# A nanobody interface with a Jonquetella DUF501 protein

Target, a DUF501 domain-containing protein from Jonquetella: MRGPFLGGRSVGSACRRIVEGQMASRRFNERALIGVGSYCSWGYPQVIVCRPLVGARPFPTSFWLTCPWLVKQCGCLESAGGVGQLEAFLADRGAQWRDYQRRYAAFRLSLLLPHQEAFLRRFCRPLWISIAKRGVGGLRTTELPSVKCLHLQVGAWLGMGEHPAQSWLSDSIGPIDCPDRACSRFEENVF

Starting nanobody (VHH): QVQLVETGGGLVQAGGSLRLSCATSGFIDNINTSGWYRQAPGKERELVASIARVGSTTYADSVKGRFTISRDNAKNTISLEMNSLKPDDTAVYYCNIITPGFEPTLNWGQGTQVTVSS

The two are predicted to dock like this:
């Protein structure tokens, strides 16, 4: 488990600038960003770690895929029917899937500050249940395998370091690093 | 904080083999990715091979089929097996370890010289 995500610490400005570049075409609340769950081999953010709660709004996605190359690869696989293929692969792995959802939810819960958890448990039970009991993409931990998109599953895979369909993901995605150090374009150029 | 020590470099004839090893000075239990990089005189440092926590590997096109990266988590080591070496492989080779967090932990050692004679 990644201890450095506890407390009020956040990423530095250089890392934040790169993530902002990666996410420029998408609505993303920068206040949700805690840190980086996976870096690519070039040293750029690949998957970010997000707060489970910003204001009163839950974020069930704790690991958000930000590498533009991997986002494109996921989109290509989705267009080729990858969501259905992954669901078919998981169909006989229900126990592993449910356990994974519980471990994902436990990770998300560990990102709450103690006073936030205490407040939610006492005064906002439905929101606490959403944060504590829901899996990847907000799925209930008792549900049959269901995949909203490959971006969520790849983000979880790389962030958690494992996935019940990791052999399928590895075979289908192939390399997880872009060939050309593409994120260097988001580095600030002073001159 | 954590020091990286590269070993296994040396002088070898073209077509030969070398095995590089990278050890860490302390325990690291949350390695995101590990890699070998090289820098020839007058050139920028380039990625040679990497292995991710999830097991995915990446190789530079110039070394595919000739080099193999591996990781032994019990020994806390990362290795690069280099076969069919060419004079163009001559460089200082560095290992690097990246961990999750607020900044990448790009730890560079002193490197190990690999020289391939024709």
């Amino acid at each position: 488990m990644r201890g450095p995500f506890l407390g009020g610490r956040s990423v530095g400005s250089a890392c934040r600038r790169i993530v902002e570049g990666q996410m420029a075409s998408r609505r993303f609340n920068e206040r949700a960003l805690i840190g980086v769950g996976s870096y690519c081999s070039w040293g750029y953010p690949q998957v970010i770690v997000c707060r489970p709660l910003v204001g009163a709004r839950p974020f069930p996605t704790s690991f958000w895929l930000t590498c533009p190359w991997l986002v494109k690869q996921c989109g290509c696989l989705e267009s080729a029917g990858g969501v259905g293929q992954l669901e078919a692969f998981l169909a006989d792995r229900g126990a592993q899937w449910r356990d994974y959802q519980r471990r994902y939810a436990a990770f998300r819960l560990s990102l709450l500050l103690p006073h936030q958890e205490a407040f939610l448990r006492r005064f906002c039970r439905p929101l606490w249940i959403s944060i504590a009991k829901r899996g990847v993409g907000g799925l209930r931990t008792t549900e049959l395998p269901s995949v909203k998109c490959l971006h969520l599953q790849v983000g979880a895979w790389l962030g958690m370091g494992e996935h019940p369909a990791q052999s399928w993901l590895s075979d289908s995605i192939g390399p997880i690093d872009c060939p050309d150090r593409a994120c260097s374009r988001f580095e600030e150029n002073v001159f | 904080q954590v020091q990286l020590v590269e070993t296994g470099g040396g002088l070898v004839q073209a077509g030969g083999s070398l095995r590089l090893s990278c050890a860490t000075s302390g325990f690291i239990d949350n390695i995101n990715t590990s890699g070998w990089y090289r820098q020839a005189p007058g050139k920028e440092r380039e990625l040679v091979a990497s292995i991710a926590r999830v097991g995915s590997t990446t190789y530079a096109d110039s070394v595919k089929g000739r080099f193999t990266i591996s990781r032994d988590n019990a020994k806390n080591t990362i290795s690069l097996e280099m076969n069919s070496l060419k004079p163009d492989d001559t460089a200082v080779y560095y290992c690097n370890i990246i961990t999750p967090g607020f900044e990448p932990t790009l730890n560079w050692g002193q490197g190990t010289q690999v020289t391939v004679s024709s």

The site centres on the target strand running from I34 to Y39 and the loop that follows it through S41. Nearby lie a helix end at W157 to M160 and loops bearing R9, I176 and D177. The binder sets CDR1 against the strand, CDR2 against the helix end and the D177 loop, and CDR3 across the strand toward R9.

All structures and outcomes here are computed, not measured: they come from evaluating predicted interfaces. Numbering is sequential along each chain and follows no antibody scheme.

## CDR1 and CDR2 around target D177

Carrying T33R in CDR1, the complex is predicted to be more stable than with the starting nanobody. Binder T33 only grazes target Y39, C40 and S41. The longer arginine hydrogen-bonds to the Y39 backbone, lies against C40 and S41, and forms a salt bridge with target D177. Reach and complementary charge probably outweigh the contacts lost elsewhere, such as the hydrogen bond from binder S50 to target S41. This variant becomes the running best.

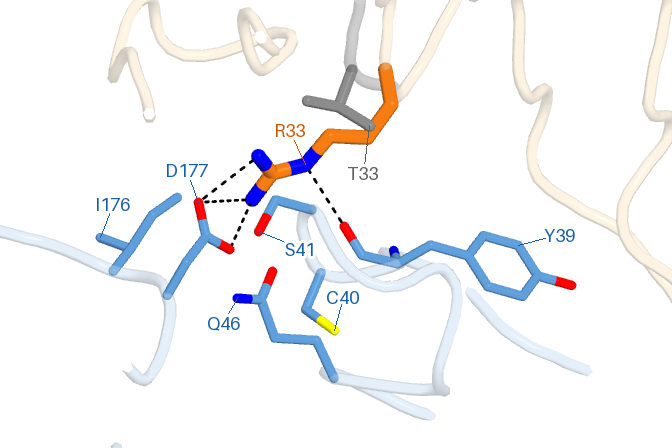
T33R beside target Y39, C40, S41 and D177, with the old side chain gray, the new one orange and target residues blue. Dashes in these pictures mark polar contacts in a single prediction; a bond that most other predictions lack is treated as absent in the text.

S56D, in CDR2, leaves the binder's modelled hold looser than that of the running best. Both side chains rest on target I176, but aspartate brings a negative charge close to target D177, and binder T58 stops packing against that residue. Repulsion is the likely cause, and serine stays.

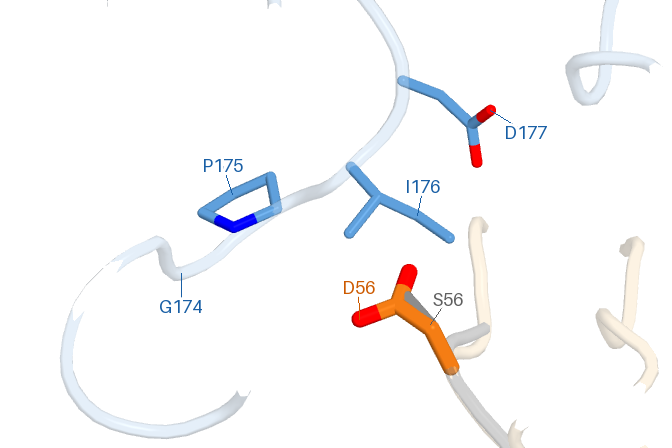
S56D beside target G174, P175, I176 and D177.

## The CDR loops along the target strand

Swapped into the running best together, A52P in CDR2 and F102L in CDR3 severely impair predicted binding. Proline settles against target I176, which alanine hardly reaches. However, binder F102 contacts target F5, R9, S10 and I34, and leucine keeps only R9. The binder shifts, and its N32 loses hold of target S38. Either the missing aromatic ring or proline's backbone constraint could be responsible, and neither substitution is kept.

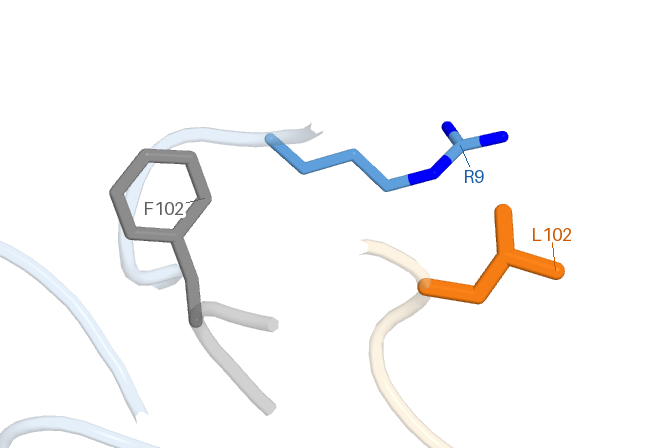
F102L near target R9, with the old binder laid onto the new pose.

The variant combining N32D in CDR1 with I98R in CDR3 is computed to enhance affinity. Aspartate preserves the asparagine's hydrogen bonds to target S38 and the Y39 backbone. Arginine, like isoleucine, lies on target Y39, and also extends to G43. Meanwhile, binder R53 exchanges a hydrogen bond to the target backbone at M160 for bonds at G37, L158 and G159. The gain cannot be assigned to either substitution alone, and both enter the running best.

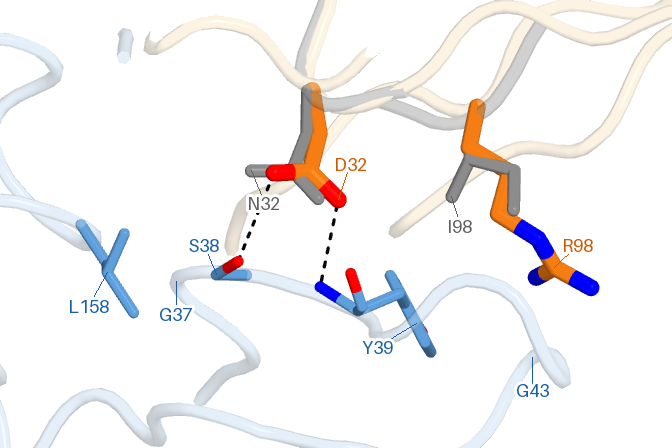
N32D and I98R with target G37, S38, Y39, G43 and L158.

With the reversion R33T, the modelled complex appears far less stable than the running best. Threonine manages a hydrogen bond to the target Y39 backbone, but gives up the packing on C40 and S41 and the salt bridge to D177. Binder D32 also loses its hydrogen bond to target S38, suggesting that the arginine helps seat its neighbour. R33 is retained.

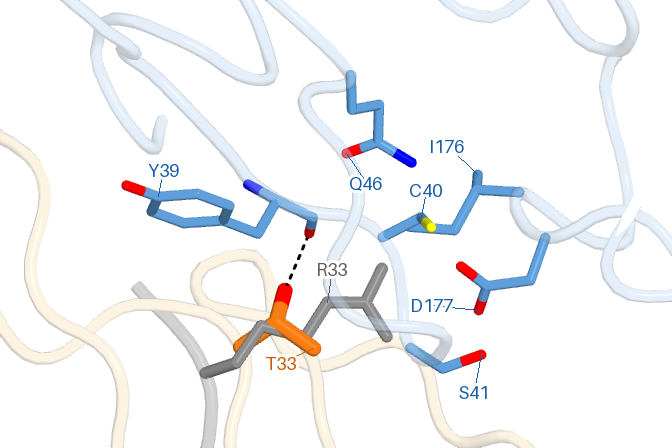
R33T beside target Y39, C40, S41 and D177.

## The flanking loops and the helix end

E103D, in CDR3, leaves the predicted hold about as it was. Glutamate forms a salt bridge with target R9, whereas the shorter aspartate finds no lasting partner. That bridge apparently contributes little, as is common for ion pairs exposed to water. The running best keeps E103.

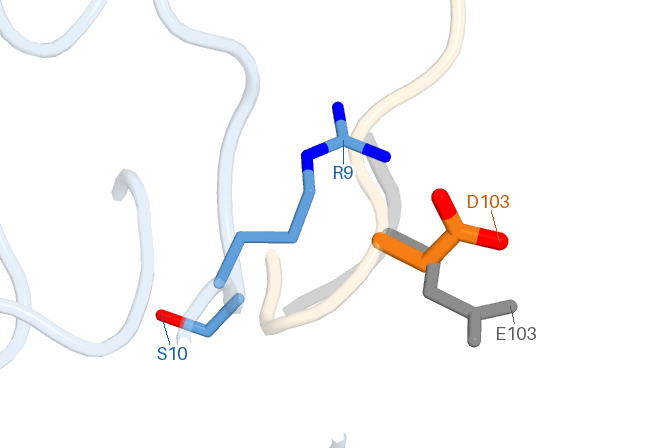
E103D near target R9 and S10.

Introduced into the running best, S56Q does not appreciably alter computed binding. Serine simply touches target I176, while glutamine adds contact with P175 and hydrogen bonds to the G174 and I176 backbone. Elsewhere, binder F102 loses target P4. The new bonds may only repay the cost of ordering and desolvating a flexible side chain, and the substitution is not carried forward.

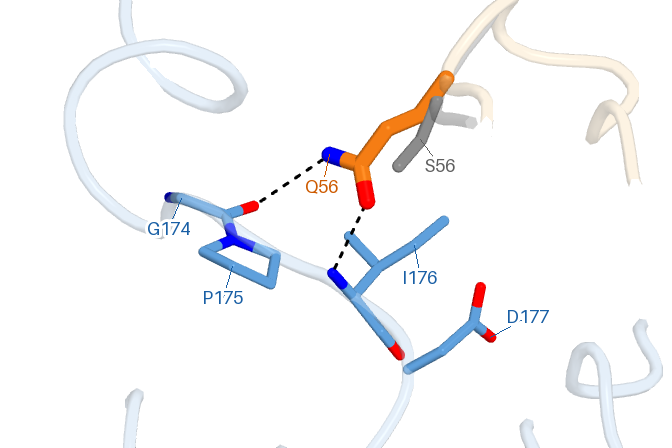
S56Q alongside target G174, P175, I176 and D177.

Pairing R53L in CDR2 with E103L in CDR3 is predicted to reduce affinity sharply. Binder R53 donates hydrogen bonds to the target backbone at G37, L158 and G159 and rests on G161, while leucine holds no contact there. Binder L103 still touches target R9 but cannot form the salt bridge, and binder F102 loses target I34. Since E103D loses the same bridge at little cost, R53L is the likelier cause, though it is not tested alone. Both substitutions are dropped.

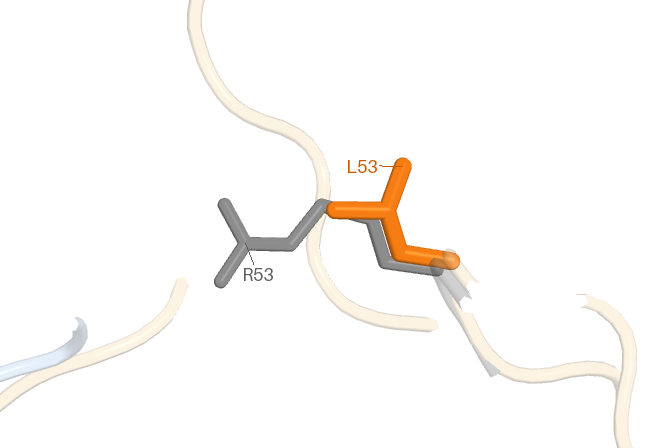
R53L, with the old binder laid onto the new pose and no target residue near enough to draw.

## Target S38 and the I176 loop

With D32I in CDR1, the complex is predicted to be far less stable than the running best. Aspartate hydrogen-bonds to target S38 and the Y39 backbone, which a branched hydrocarbon side chain cannot do. That is a plausible explanation, but the variant cannot be placed reliably on the target, so its contacts are unknown. D32 stays.

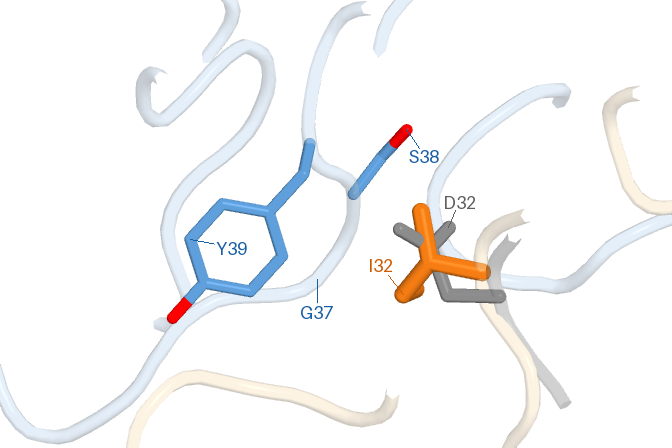
D32I near target G37, S38 and Y39, with the variant laid onto the earlier design's pose.

S56F loosens the binder's expected hold relative to the running best. Where serine meets only target I176, the ring also covers W157, S170, G174 and P175. These contacts do not explain the loss, and they show that covering more surface need not help. Serine is kept.

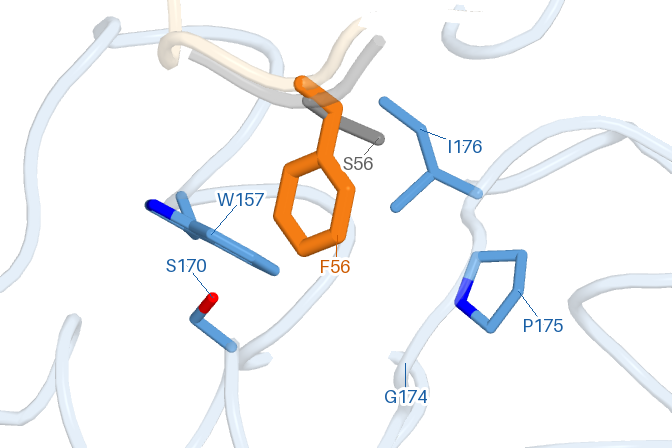
S56F against target W157, S170, G174, P175 and I176.

Placed in the running best, D32A greatly impairs predicted binding, and the model finds no dependable binding position. Alanine lacks the carboxylate that faces target S38 and Y39. Because a small side chain fails here as isoleucine does, lost polar contacts are a better explanation than crowding alone. The variant is set aside.

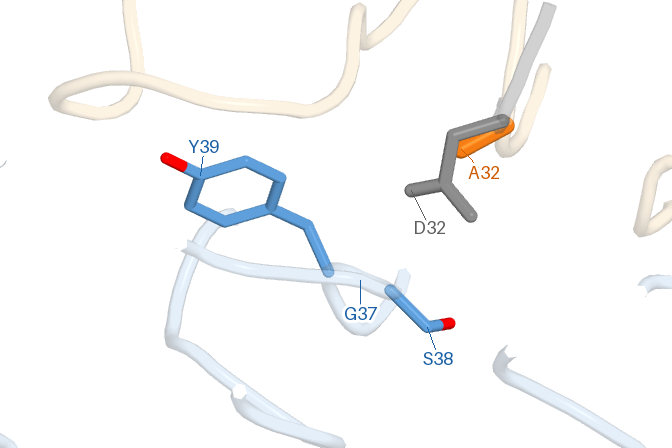
D32A beside target G37, S38 and Y39.

The variant joining R33M with S56F is strongly affinity-reducing in the prediction. Its orientation is too uncertain to read contacts from, but neutral methionine cannot reproduce the arginine's salt bridge to target D177. S56F, replacing the serine on target I176, is already unfavourable alone, and the larger drop suggests that R33M adds to the damage. Neither is adopted.

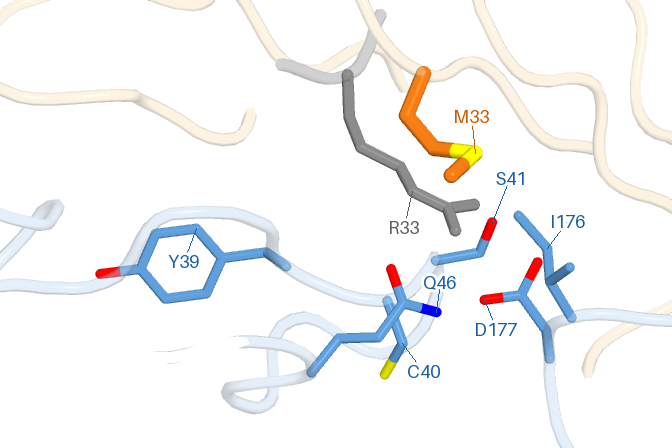
R33M near target Y39, C40, S41 and D177.

## The CDR3 tip and the central strand

Carrying G101Y in CDR3, the modelled complex appears more stable than the running best. Glycine offers only a main-chain hydrogen bond with target V36. Tyrosine keeps it, lays its ring against target G37 and F63, and hydrogen-bonds to the G159 backbone. A ring with a polar tip seems well suited to bridging the strand and the helix end, even though binder F102 loses target P4. Y101 joins the running best.

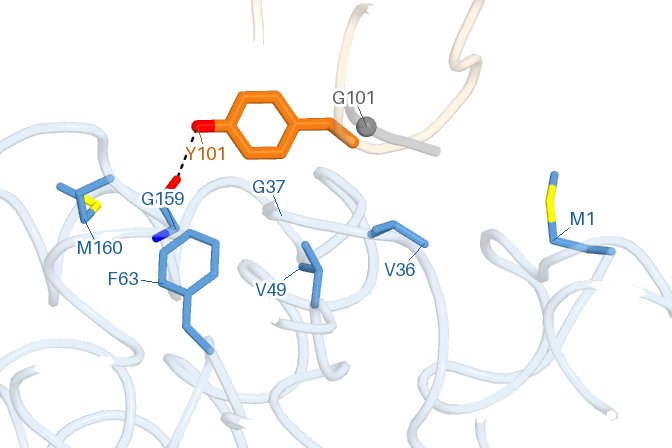
G101Y among target V36, G37, V49, F63, G159 and M160.

Together, R33Y and V54I leave the predicted hold far looser, with no trustworthy placement of the binder. Tyrosine removes the positive charge that pairs with target D177. Isoleucine enlarges a CDR2 valine that fits against target W157, L158 and G161. The loss agrees with the other replacements of R33, but crowding by isoleucine may also contribute. The running best is unchanged.

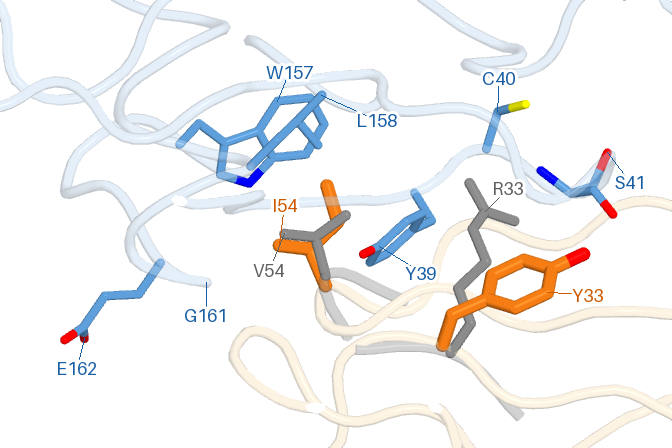
R33Y and V54I near target Y39, S41, W157 and L158, with the variant laid onto the earlier design's pose.

Swapped in as a pair, Y101N and P104Y in CDR3 heavily impair computed binding. Asparagine retains the main-chain bond with target V36 but loses G37, F63 and G159. Binder P104 rests on target Y39, whereas its replacement makes no persistent contact. The binder also shifts, and its F102 leaves target I34 and V49. Losing the ring at 101 and losing proline's rigidity could both matter, and neither substitution is kept.

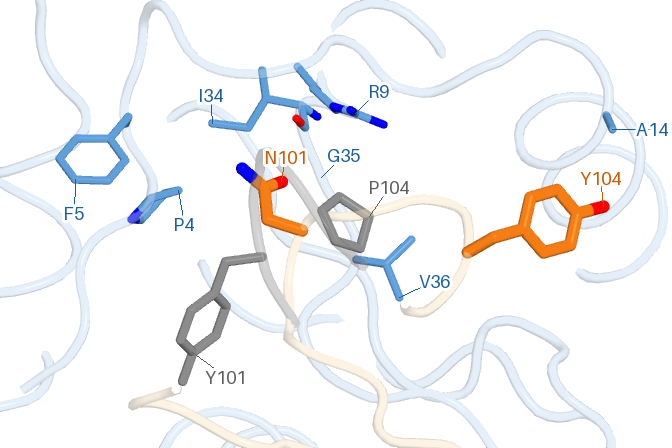
Y101N and P104Y with target P4, F5, R9, I34 and V36.

D32I, now tried with Y101 present, is again predicted to reduce affinity greatly. In the running best, aspartate touches target S38 and hydrogen-bonds to the Y39 backbone, while the isoleucine variant has no reliable docking position. The added CDR3 contacts apparently cannot compensate, so D32 remains.

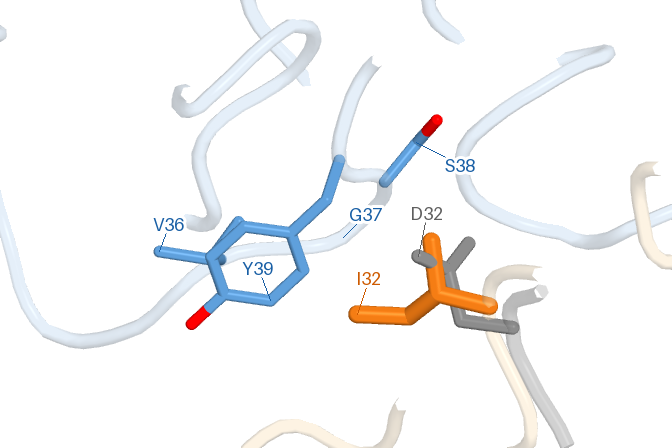
D32I near target V36, G37, S38 and Y39, with the variant laid onto the earlier design's pose.

With F102D, the computed complex appears far less stable than the running best. The phenylalanine sits against target R9 and a hydrophobic patch of I34, V49 and L111. Aspartate merely brushes target R9 and Y39, and neighbouring binder Y101 loses target F63 and G159. A carboxylate is probably too costly to bury on this patch, even with an arginine nearby. F102 stays.

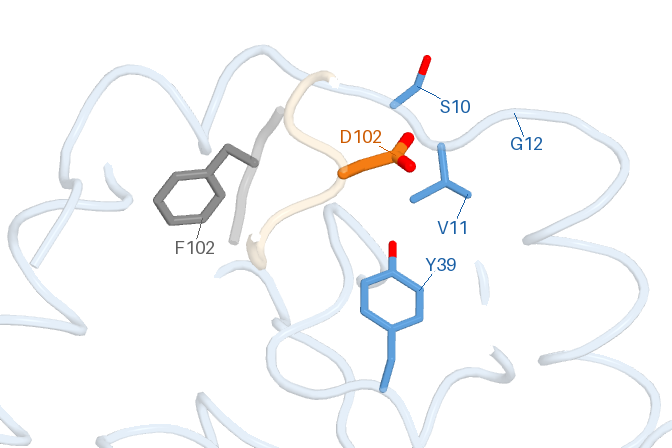
F102D near target S10, V11, G12 and Y39, with the old binder laid onto the new pose.

## The interface as a whole

The best design overall carries N32D, T33R, I98R and G101Y. It is predicted to bind far better than the starting nanobody, and its interface is modelled with confidence.

Final sequence: QVQLVETGGGLVQAGGSLRLSCATSGFIDNIDRSGWYRQAPGKERELVASIARVGSTTYADSVKGRFTISRDNAKNTISLEMNSLKPDDTAVYYCNIRTPYFEPTLNWGQGTQVTVSS

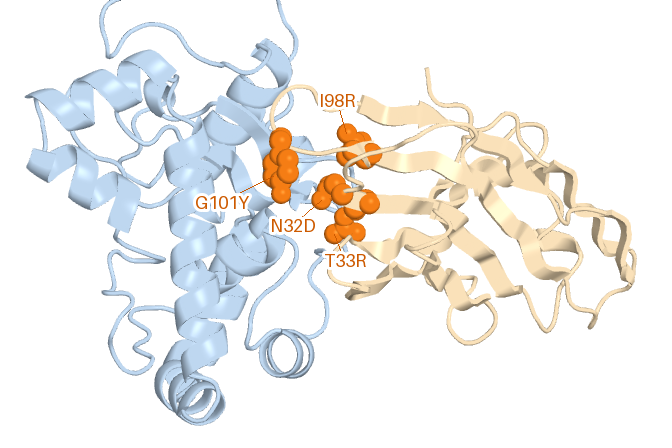
The final complex, with the target pale blue, the binder pale orange and the side chains that differ from the start as orange spheres.

Against this target, the predictions favor a binder that satisfies exposed backbone along the strand and at the helix end. In CDR1, that means a short hydrogen-bonding side chain at position 32, aspartate or asparagine, facing target S38 and Y39. It also means arginine at 33, which reaches both the target Y39 backbone and D177.

In CDR3, they favor aromatic rings: tyrosine at 101 to span target G37, F63 and G159, and phenylalanine at 102 to cover target I34, V49 and L111. Binder R53 and V54 at the helix end, and binder R98 and P104 on target Y39, also look worth keeping, although each is changed only alongside another substitution.

The predictions disfavor nonpolar side chains at binder position 32, loss of the positive charge at 33, and an acid at 102 or at 56, next to target D177. Position 56 accepts serine or glutamine but does worse with phenylalanine, and the salt bridge from position 103 appears dispensable.